# Reading a nanobody interface on a phage coil-containing protein, one variant at a time

The target is a coil-containing protein from Ackermannviridae, a family of tailed bacteriophages; the chain here may be one domain of it. The binder is a nanobody.

Target sequence: MAVGGLEQVNYSVDGLPSGGYAQGKGIDITFQCGPMSGPTGHNGCFVEDLIAVAVERLEYYQGSKFNCKENAAAIVGLKSAMTALVSRTAKRTERGVEGTHEV

Starting nanobody: EVQLQASGGGFVQPGGSLRLSCAASGSTEGINFIGWFRQAPGKEREFVSAIFLGYPFFSYYADSVKGRFTISRDNSKNTVYLQMNSLRAEDTATYYCAPLILDDEVGEPVYWGQGTQVTVSS

Predicted structure:
Amino acid sequence: MAVGGLEQVNYSVDGLPSGGYAQGKGIDITFQCGPMSGPTGHNGCFVEDLIAVAVERLEYYQGSKFNCKENAAAIVGLKSAMTALVSRTAKRTERGVEGTHEV
Amino acid sequence: EVQLQASGGGFVQPGGSLRLSCAASGSTEGINFIGWFRQAPGKEREFVSAIFLGYPFFSYYADSVKGRFTISRDNSKNTVYLQMNSLRAEDTATYYCAPLILDDEVGEPVYWGQGTQVTVSS
């Protein structure tokens, strides 16, 4: 068994994203494949879940002796990423294209 | 499957306050955000605010409502609230709530329902 790195795979069907996974280094996640309202239901996680886990872990450190300004700055960066994704999704939802392949 | 119902609208004078509720029926499992949107007659639908249902706390507001509106949730009742203060005539609209999933290229289709009417008038 080779000493593992992180393996990351993104699946496509007919040129469209269709789930994926990341495994190794203590990570074992499956990305959602298809809408949760579809036939396979809620079968994986989303990018915002990973952002939330990273923020929570850093906030755990900020409640400890390891509190530092660099961790605080990292938390701000992660929250800015969350803001960007909310903005994109809100714009798509305003246009009525969420749940379609239109951009 | 989750069904979201917005309620709490009404008629208020400028400067007044209202609190809207978005109640979930069924499971919110897998739903990461609930967002508020509004649409006035003859206008495009407009994003208002969103809240993350999990931990850590995260909320986001459109510039037009920052400082006047506050989004919150009550985990024990599975309800999201929108506290609207310092209301203006331009806040008059039908308000809707919808689930948001940020990572999904296709996303979840949005069923808007009937919404709740907010009318701000002298």
């Amino acid at each position: 068994m080779a000493v593992g790195g992180l393996e990351q795979v993104n699946y496509s069907v007919d040129g469209l994203p269709s789930g994926g996974y990341a495994q190794g280094k203590g990570i074992d996640i499956t990305f959602q494949c298809g809408p949760m309202s579809g036939p396979t239901g809620h079968n994986g996680c989303f990018v915002e879940d990973l952002i939330a886990v990273a923020v929570e872990r850093l906030e755990y450190y900020q409640g400890s002796k390891f509190n530092c300004k660099e961790n605080a700055a990292a938390i701000v960066g992660l929250k800015s990423a969350m803001t960007a994704l909310v903005s994109r999704t809100a714009k798509r939802t305003e246009r009525g294209v969420e749940g379609t392949h239109e951009v | 499957e989750v069904q979201l119902q917005a309620s709490g609208g009404g008629f208020v004078q400028p400067g007044g306050s209202l609190r809207l509720s978005c109640a979930a029926s069924g499971s919110t499992e897998g739903i990461n955000f609930i967002g508020w949107f509004r649409q006035a007659p003859g206008k495009e639908r407009e994003f208002v605010s969103a809240i993350f249902l999990g931990y850590p706390f995260f909320s986001y507001y459109a510039d037009s409502v920052k400082g006047r509106f506050t989004i919150s949730r009550d985990n024990s009742k599975n309800t999201v609230y929108l506290q609207m203060n310092s209301l203006r005539a331009e806040d008059t609209a039908t308000y809707y709530c919808a689930p948001l999933i940020l990572d999904d290229e296709v996303g979840e289709p949005v069923y808007w329902g009937q919404g709740t009417q907010v009318t701000v008038s002298s």

Numbering runs sequentially along each chain as shown, not by an antibody scheme. Every structure, gain, loss and tie below is a computed estimate, not a measurement.

The site is built from two target helices and nearby loops. One helix carries acidic residues (E48, D49, E56, E59) beside small greasy ones (A52, V55). The other offers M82, L85 and V86, then basic R88 and R92. The loops run through Q32 to S37, H42 to F46, and V97 to H101. The nanobody lays CDR1 and CDR2 mostly over the helices, while CDR3 reaches into the loops.

## 1. F33M with V106G

F33, in CDR1, packs against target M82 and V86. V106, in CDR3, pairs backbone to backbone with G99 and rests on G99, T100 and H101. This variant is less likely to bind, by the model, so the start remains the best design so far. M33 still reaches V86 and adds T89, but G106 holds no steady contact, probably because glycine has no side chain to pack. The binder also shifts, and N32 loses E48. The two changes aren't separated.

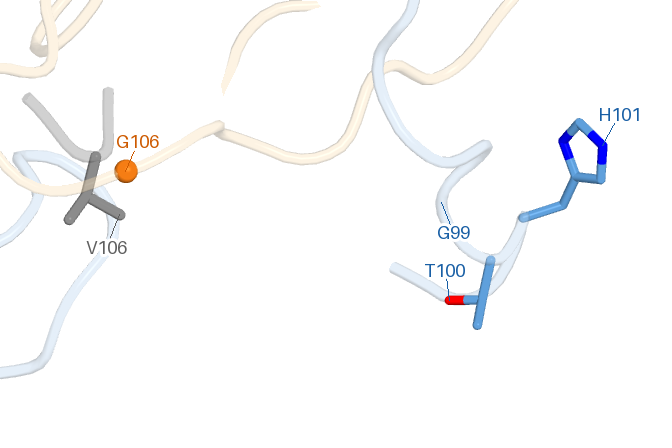
Close-up of V106G, with the old side chain in gray, the new one in orange and target residues G99, T100 and H101 in blue. Each close-up shows one of several predicted models, with close polar atoms joined by dashes; the text counts only contacts that most of the models share.

## 2. N32K with F57L

N32, in CDR1, hydrogen-bonds to target E48 and D49. F57, in CDR2, only grazes K79. The pair is a better predicted binder, and both changes are carried forward. K32 forms a salt bridge with D49 and packs along F46, E48 and D49, while L57 touches nothing steadily. A positive charge plausibly suits this acidic patch better than a neutral amide. Still, F57L came along, and E105 also gains contacts at Q32, C33 and G34, so K32 can't take all the credit.

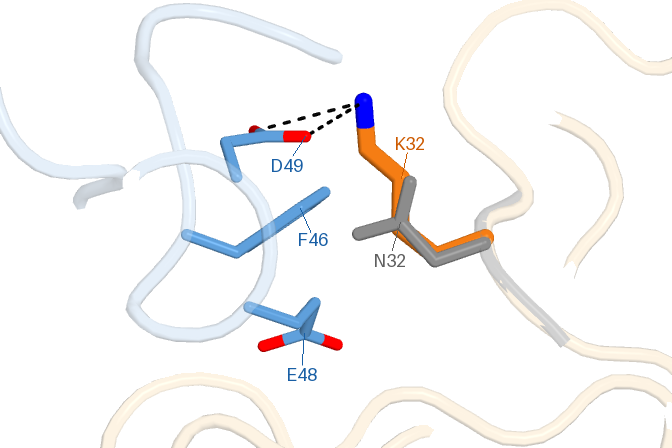
Close-up of N32K with target residues F46, E48 and D49.

## 3. D103W with D104Q

Both residues are in CDR3. D103 packs on target F46 and V47, its side chain hydrogen-bonds to the backbone of V47, and its own backbone bonds to E48. D104 forms a salt bridge with R88. Predicted affinity falls sharply, and the best design so far stays put. W103 swings to Q32, G34, P35 and F46, while Q104 keeps a hydrogen bond to R88 without the charge. The binder shifts and E29 loses H42. A likely reason is that bulky tryptophan can't fill the place of a small acid.

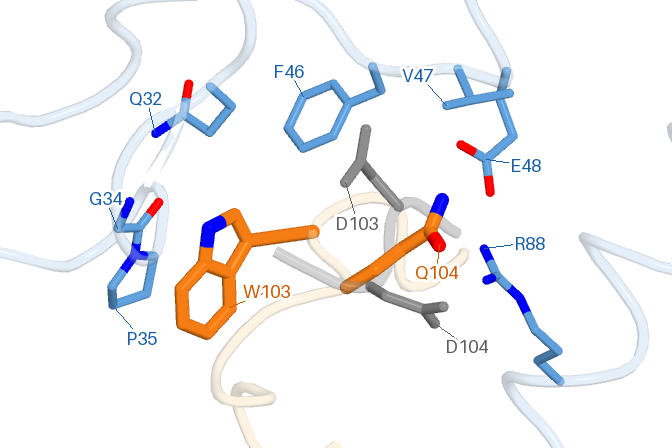
Close-up of D103W and D104Q with target residues Q32, G34, P35, F46, V47, E48 and R88.

## 4. F33L with Y55N

F33 again starts on M82 and V86. Y55, in CDR2, packs against target E56. The variant is predicted to be strongly harmful and is dropped. L33 now only skims V86, N55 only skims E56, and the binder shifts enough for E29 to lose H42 and K32 to lose F46. Both new side chains are smaller and lack an aromatic ring, which may explain the thinner contact. Which one costs more is unknown.

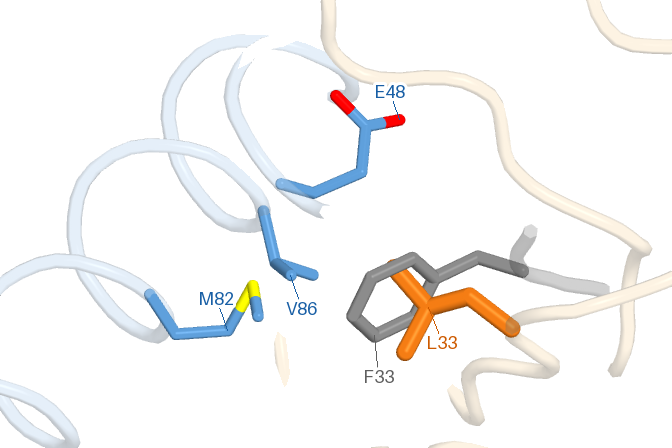
Close-up of F33L with target residues E48, M82 and V86.

## 5. F33I with P56E

This one pairs another aliphatic at position 33 with a change at P56, a CDR2 residue packed on target A52 and V55. It is a poorer predicted binder, so nothing is kept. I33 loses M82 and V86 and merely approaches E48. The binder's new glutamate finds no steady partner, and K32 lets go of F46 and E48. An acid is probably a bad exchange for proline here, since the neighbouring surface is greasy and flanked by target acids.

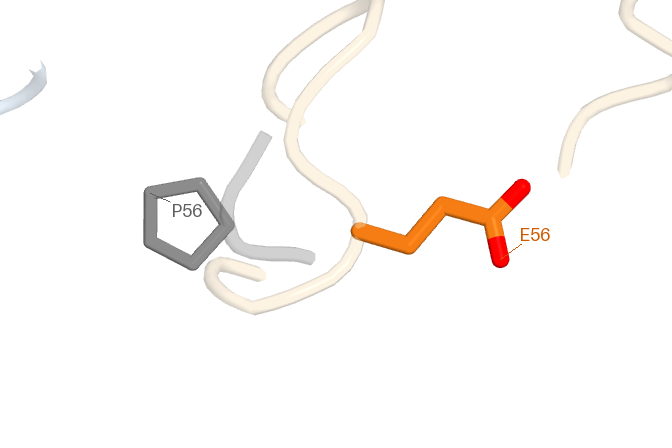
Close-up of P56E, with the old binder laid onto the new pose and no target residue close enough to be drawn.

## 6. Y55S with G107H

Y55 packs on target E56. G107, in CDR3, lies lightly against P35, E98 and G99. By the model, this variant is much less likely to bind, and the best design so far is unchanged. S55 has no steady contact, H107 only brushes R92, and I101 loses its packing on M36. Histidine seems to add bulk without finding a partner, though the serine could share the blame.

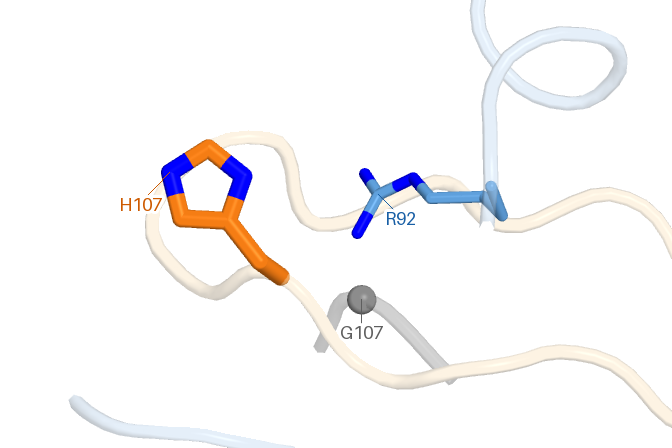
Close-up of G107H, with the old binder laid onto the new pose and target residue R92.

## 7. F33L with I101V

F33L returns, now beside a trim at I101, a CDR3 residue that packs on target M36 and F46. Predicted affinity is far lower, and neither change is kept. L33 has no steady contact, and V101 holds F46 but loses M36. The binder shifts, K32 drops F46 and E48, and a new salt bridge from D104 to R92 doesn't rescue it. Valine is one carbon shorter, which fits the lost reach to M36, but the two changes can't be told apart.

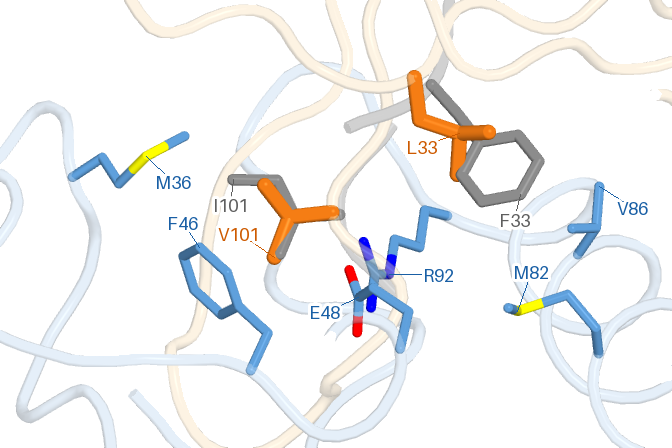
Close-up of I101V and F33L with target residues M36, F46, E48, M82, V86 and R92.

## 8. P56L with D103W

P56 packs on target A52 and V55; D103 holds F46, V47 and E48 as before. The combination is predicted to be very harmful. L56 actually keeps A52 and V55 and adds E56, including a hydrogen bond from its backbone. W103, by contrast, moves to R88 and T89, D104 loses its salt bridge with R88, and E105 loses Q32 and C33. The damage therefore looks more like the tryptophan's, as its size again seems to displace its surroundings, but this remains an inference. The best design so far stands.

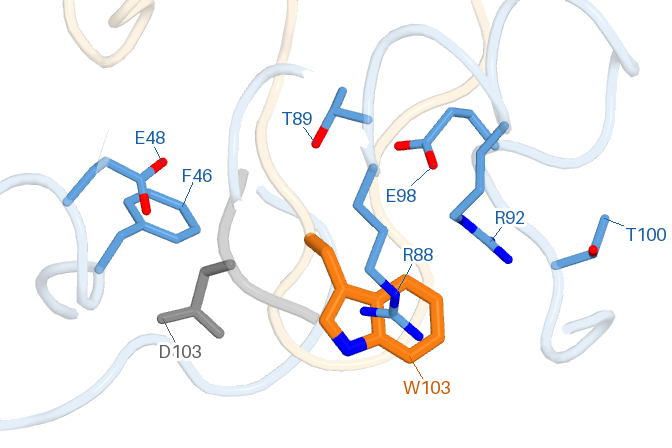
Close-up of D103W with target residues F46, E48, R88, T89, R92, E98 and T100.

## 9. F58I with E108D

F58, in CDR2, packs on target M82 and T83. E108, in CDR3, packs on P35 and M36, and its side chain hydrogen-bonds to S37 and to the backbone of M36 and S37. This is a much poorer predicted binder, and it is set aside. D108 keeps every one of those contacts, while I58 only grazes K79 and M82. That points towards the lost aromatic ring, but the contacts alone don't fully explain so large a drop.

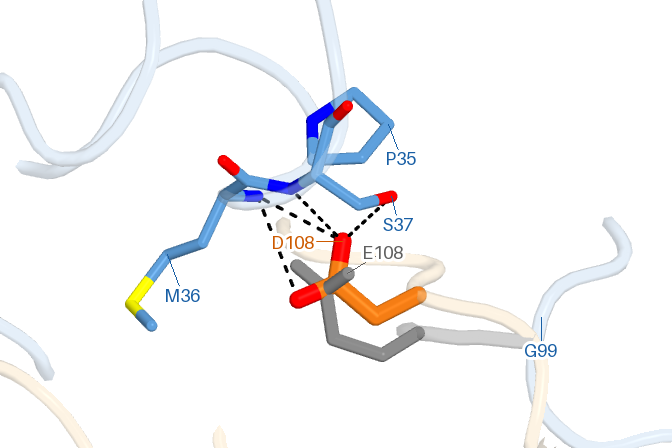
Close-up of E108D with target residues P35, M36, S37 and G99.

## 10. E108I with P109S

E108 starts with the same contacts. P109, next to it in CDR3, lies lightly against target S37, E98 and G99. Predicted affinity falls, so both positions stay as they were. I108 barely meets P35, S109 skims V97 and G99, and the binder shifts, costing E29 its hold on H42 and K32 its packing on E48. Isoleucine's side chain can't hydrogen-bond, which probably matters where glutamate had made several such bonds.

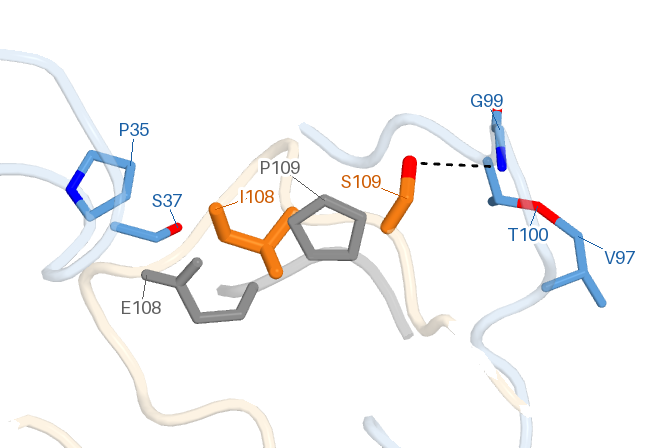
Close-up of E108I and P109S, with the old binder laid onto the new pose and target residues P35, S37, V97, G99 and T100.

## 11. Y55S with G107D

Y55S comes back, this time with aspartate at position 107. As before, Y55 packs on target E56 and G107 sits lightly by P35, E98 and G99. The model makes this variant more likely to bind, and both changes join the best design so far. S55 hydrogen-bonds to E56. D107 packs on G99, and its side chain bonds to H101 and to the backbone of G99 and H101, despite lying near the like charge of E98. D104 also gains a salt bridge with R92. Since variant 6 had the same serine, aspartate is clearly preferred to histidine at 107, probably for these hydrogen bonds. What the serine does alone is still open.

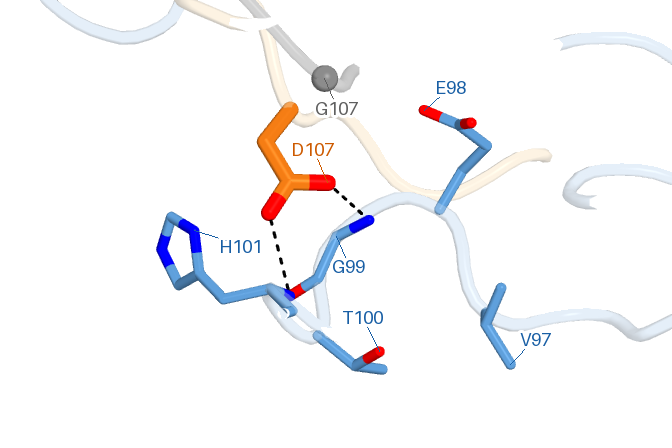
Close-up of G107D with target residues V97, E98, G99, T100 and H101.

## 12. L102I with D107N

L102 sits mid-CDR3, packed on target E48, L85, V86 and T89, with backbone hydrogen bonds to E48 and R88. D107 has the bonds just described. The variant is a poorer predicted binder, and the best design so far holds. I102 keeps only its packing on E48, and N107 has no steady contact. Isoleucine is as greasy as leucine but branched differently, so fit is the likelier problem there. Asparagine's missing charge may also matter, and the two effects are mixed.

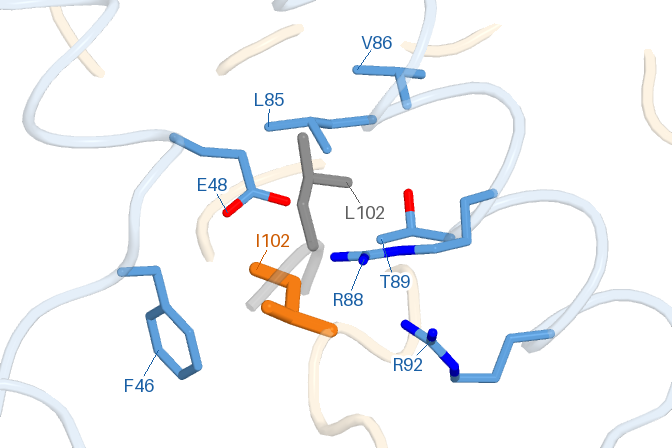
Close-up of L102I with target residues F46, E48, L85, V86, R88, T89 and R92.

## 13. L100V with I101L

These CDR3 neighbours are both greasy: L100 packs on target T89 and T93, I101 on F46. Swapping them for other aliphatics is predicted to be severely harmful, and neither is kept. V100 turns to V86, while L101 leaves F46 for R92 and makes a backbone hydrogen bond to T89. The binder shifts, and K32 loses F46 and E48. Greasiness hardly changes, so side-chain size and shape are the likely issue.

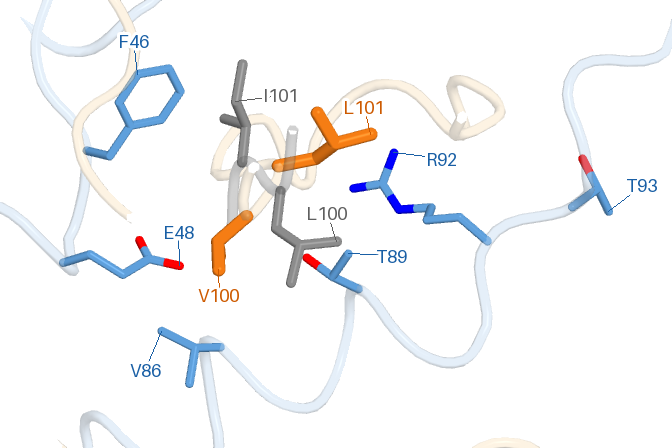
Close-up of I101L and L100V with target residues F46, E48, V86, T89, R92 and T93.

## 14. S55Y with E105H

The first change restores the original tyrosine in place of S55, which hydrogen-bonds to target E56. E105, in CDR3, packs on P17, S18, Q32, C33 and G34, and its side chain bonds to the backbone of S18, G19 and G34. Predicted affinity is lower, so S55 and E105 remain. Y55 packs on E56 again, but H105 keeps only P17. Losing glutamate's carboxylate, and the hydrogen bonds it made, is a reasonable explanation, with the tyrosine's share unknown.

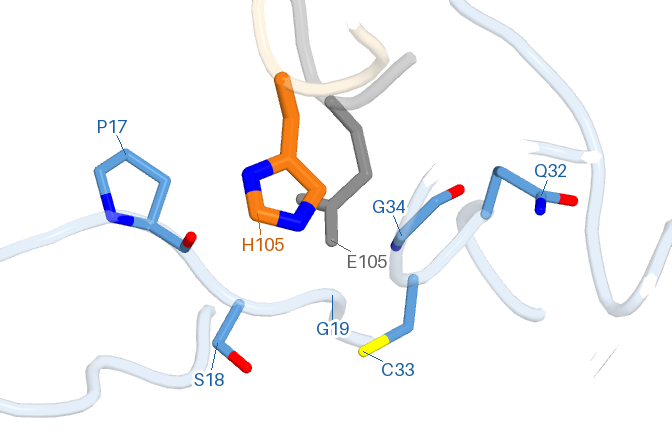
Close-up of E105H with target residues P17, S18, G19, Q32, C33 and G34.

## 15. S55Y with D107R

Tyrosine is tried again at 55, now with a reversed charge at D107, the residue bonded to target G99 and H101. By the model, the variant is far less likely to bind, and the best design so far is untouched. Y55 finds no steady contact, and R107 ends up near R92. The binder shifts, and E29 loses H42. Repulsion between two arginines probably contributes; a new salt bridge from E1 to R95 doesn't make up for it.

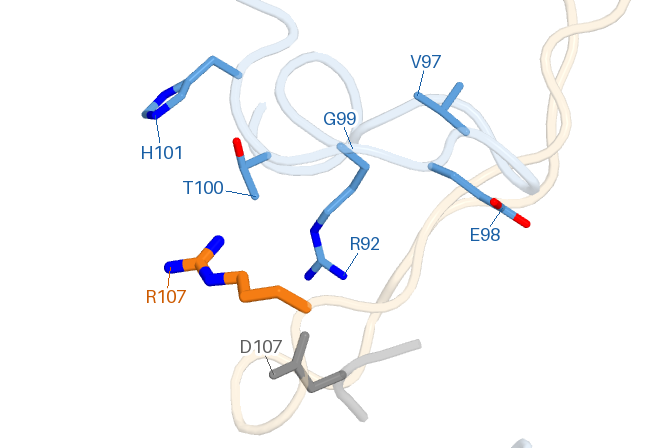
Close-up of D107R with target residues R92, V97, E98, G99, T100 and H101.

## 16. S55N with D103L

S55 bonds to target E56, and D103 holds F46, V47 and E48. Together these changes give a much poorer predicted binder, and they are discarded. N55 only skims E56, L103 only skims F46, and the nanobody settles in a different pose. Leucine's side chain can't replace the hydrogen bond to the V47 backbone, a plausible cause, though asparagine changed at the same time.

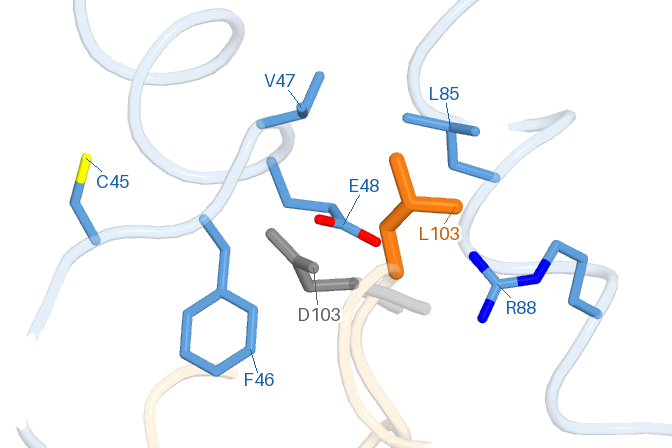
Close-up of D103L with target residues C45, F46, V47, E48, L85 and R88.

## 17. S55F with D107P

Here S55 and D107 start from the same contacts with target E56, G99 and H101. The pair is predicted to be harmful, so the serine and aspartate stay. F55 merely grazes A52 and E56. P107 packs on G99 and T100, but its side chain can't hydrogen-bond, so the links to G99 and H101 disappear. That loss is the likeliest reason, with phenylalanine's part unresolved.

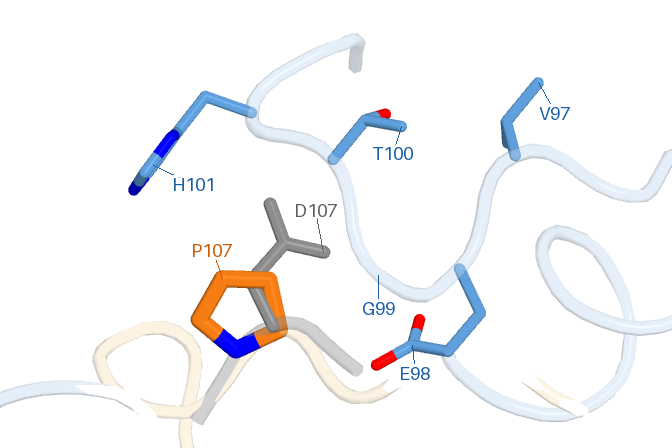
Close-up of D107P with target residues V97, E98, G99, T100 and H101.

## 18. E105F with D107E

E105 is bonded to the backbone of target S18, G19 and G34; D107 to G99 and H101. Predicted affinity drops, and neither change is carried forward. F105 leaves its loops for R88 and R92, with a backbone hydrogen bond to H101. E107 still bonds to H101 but no longer to the backbone of G99. Phenylalanine can't replace glutamate's hydrogen bonds, and the longer acid at 107 may fit less well.

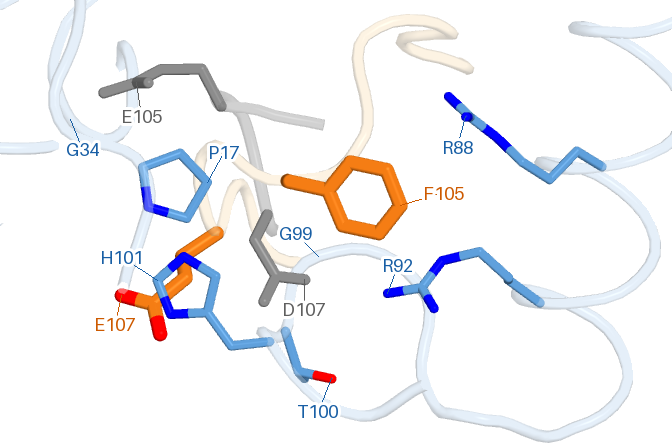
Close-up of E105F and D107E with target residues P17, G34, R88, R92, G99, T100 and H101.

## 19. L102Y with P109L

L102 packs on target E48, L85, V86 and T89; P109 lies lightly by E98 and G99. This variant is a far poorer predicted binder and is not kept. Y102 moves to M36 and F46, with a backbone hydrogen bond to R92, and L109 packs on V97 and G99. The binder shifts, and both E29 and K32 lose contacts. Tyrosine is probably too large for leucine's place, although P109L may contribute.

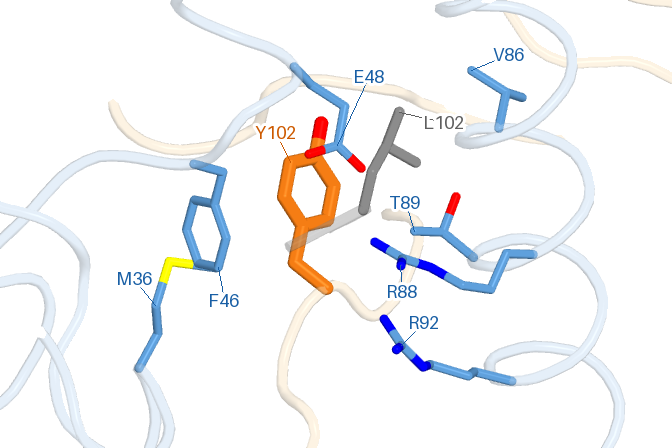
Close-up of L102Y with target residues M36, F46, E48, V86, R88, T89 and R92.

## The overall best, and what this target wants

The best design overall is the one from variant 11. It carries N32K, F57L, Y55S and G107D, and is a better predicted binder than the start.

Final sequence: EVQLQASGGGFVQPGGSLRLSCAASGSTEGIKFIGWFRQAPGKEREFVSAIFLGSPLFSYYADSVKGRFTISRDNSKNTVYLQMNSLRAEDTATYYCAPLILDDEVDEPVYWGQGTQVTVSS

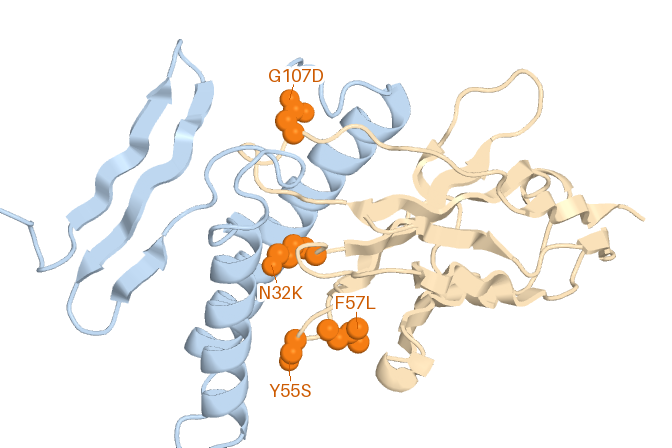
The whole final complex, with the target in pale blue, the binder in pale orange and the side chains that differ from the start as orange spheres.

The predictions favor a lysine at binder position 32, facing target E48 and D49, though F57L arrived with it. At 33, keep phenylalanine against M82 and V86: methionine, leucine and isoleucine all appear in losing variants, always with a partner change. F58 looks similar on thinner evidence.

CDR3 carries much of the interface. Positions 100, 101 and 102 want their original leucine, isoleucine and leucine, as even close aliphatic swaps sit in losing variants. D103 seems to need a small acid by F46 and V47; tryptophan and leucine both accompany large predicted losses. E105 and E108 favor side chains that can hydrogen-bond to the loop backbones. Aspartate at 108 kept those contacts, so its poor result may belong to F58I.

Position 107 gives the clearest lesson: aspartate beats histidine in a matched comparison, and asparagine, arginine, proline and glutamate all appear in losing variants. Position 55 is less certain. Serine is in the best design, but it also appears in a poor one, and its rivals were never tested alone.

What to avoid, then, is bulk at 102 and 103, an acid at 56, positive charge at 107 near R92, and greasy side chains where 105 and 108 make their hydrogen bonds.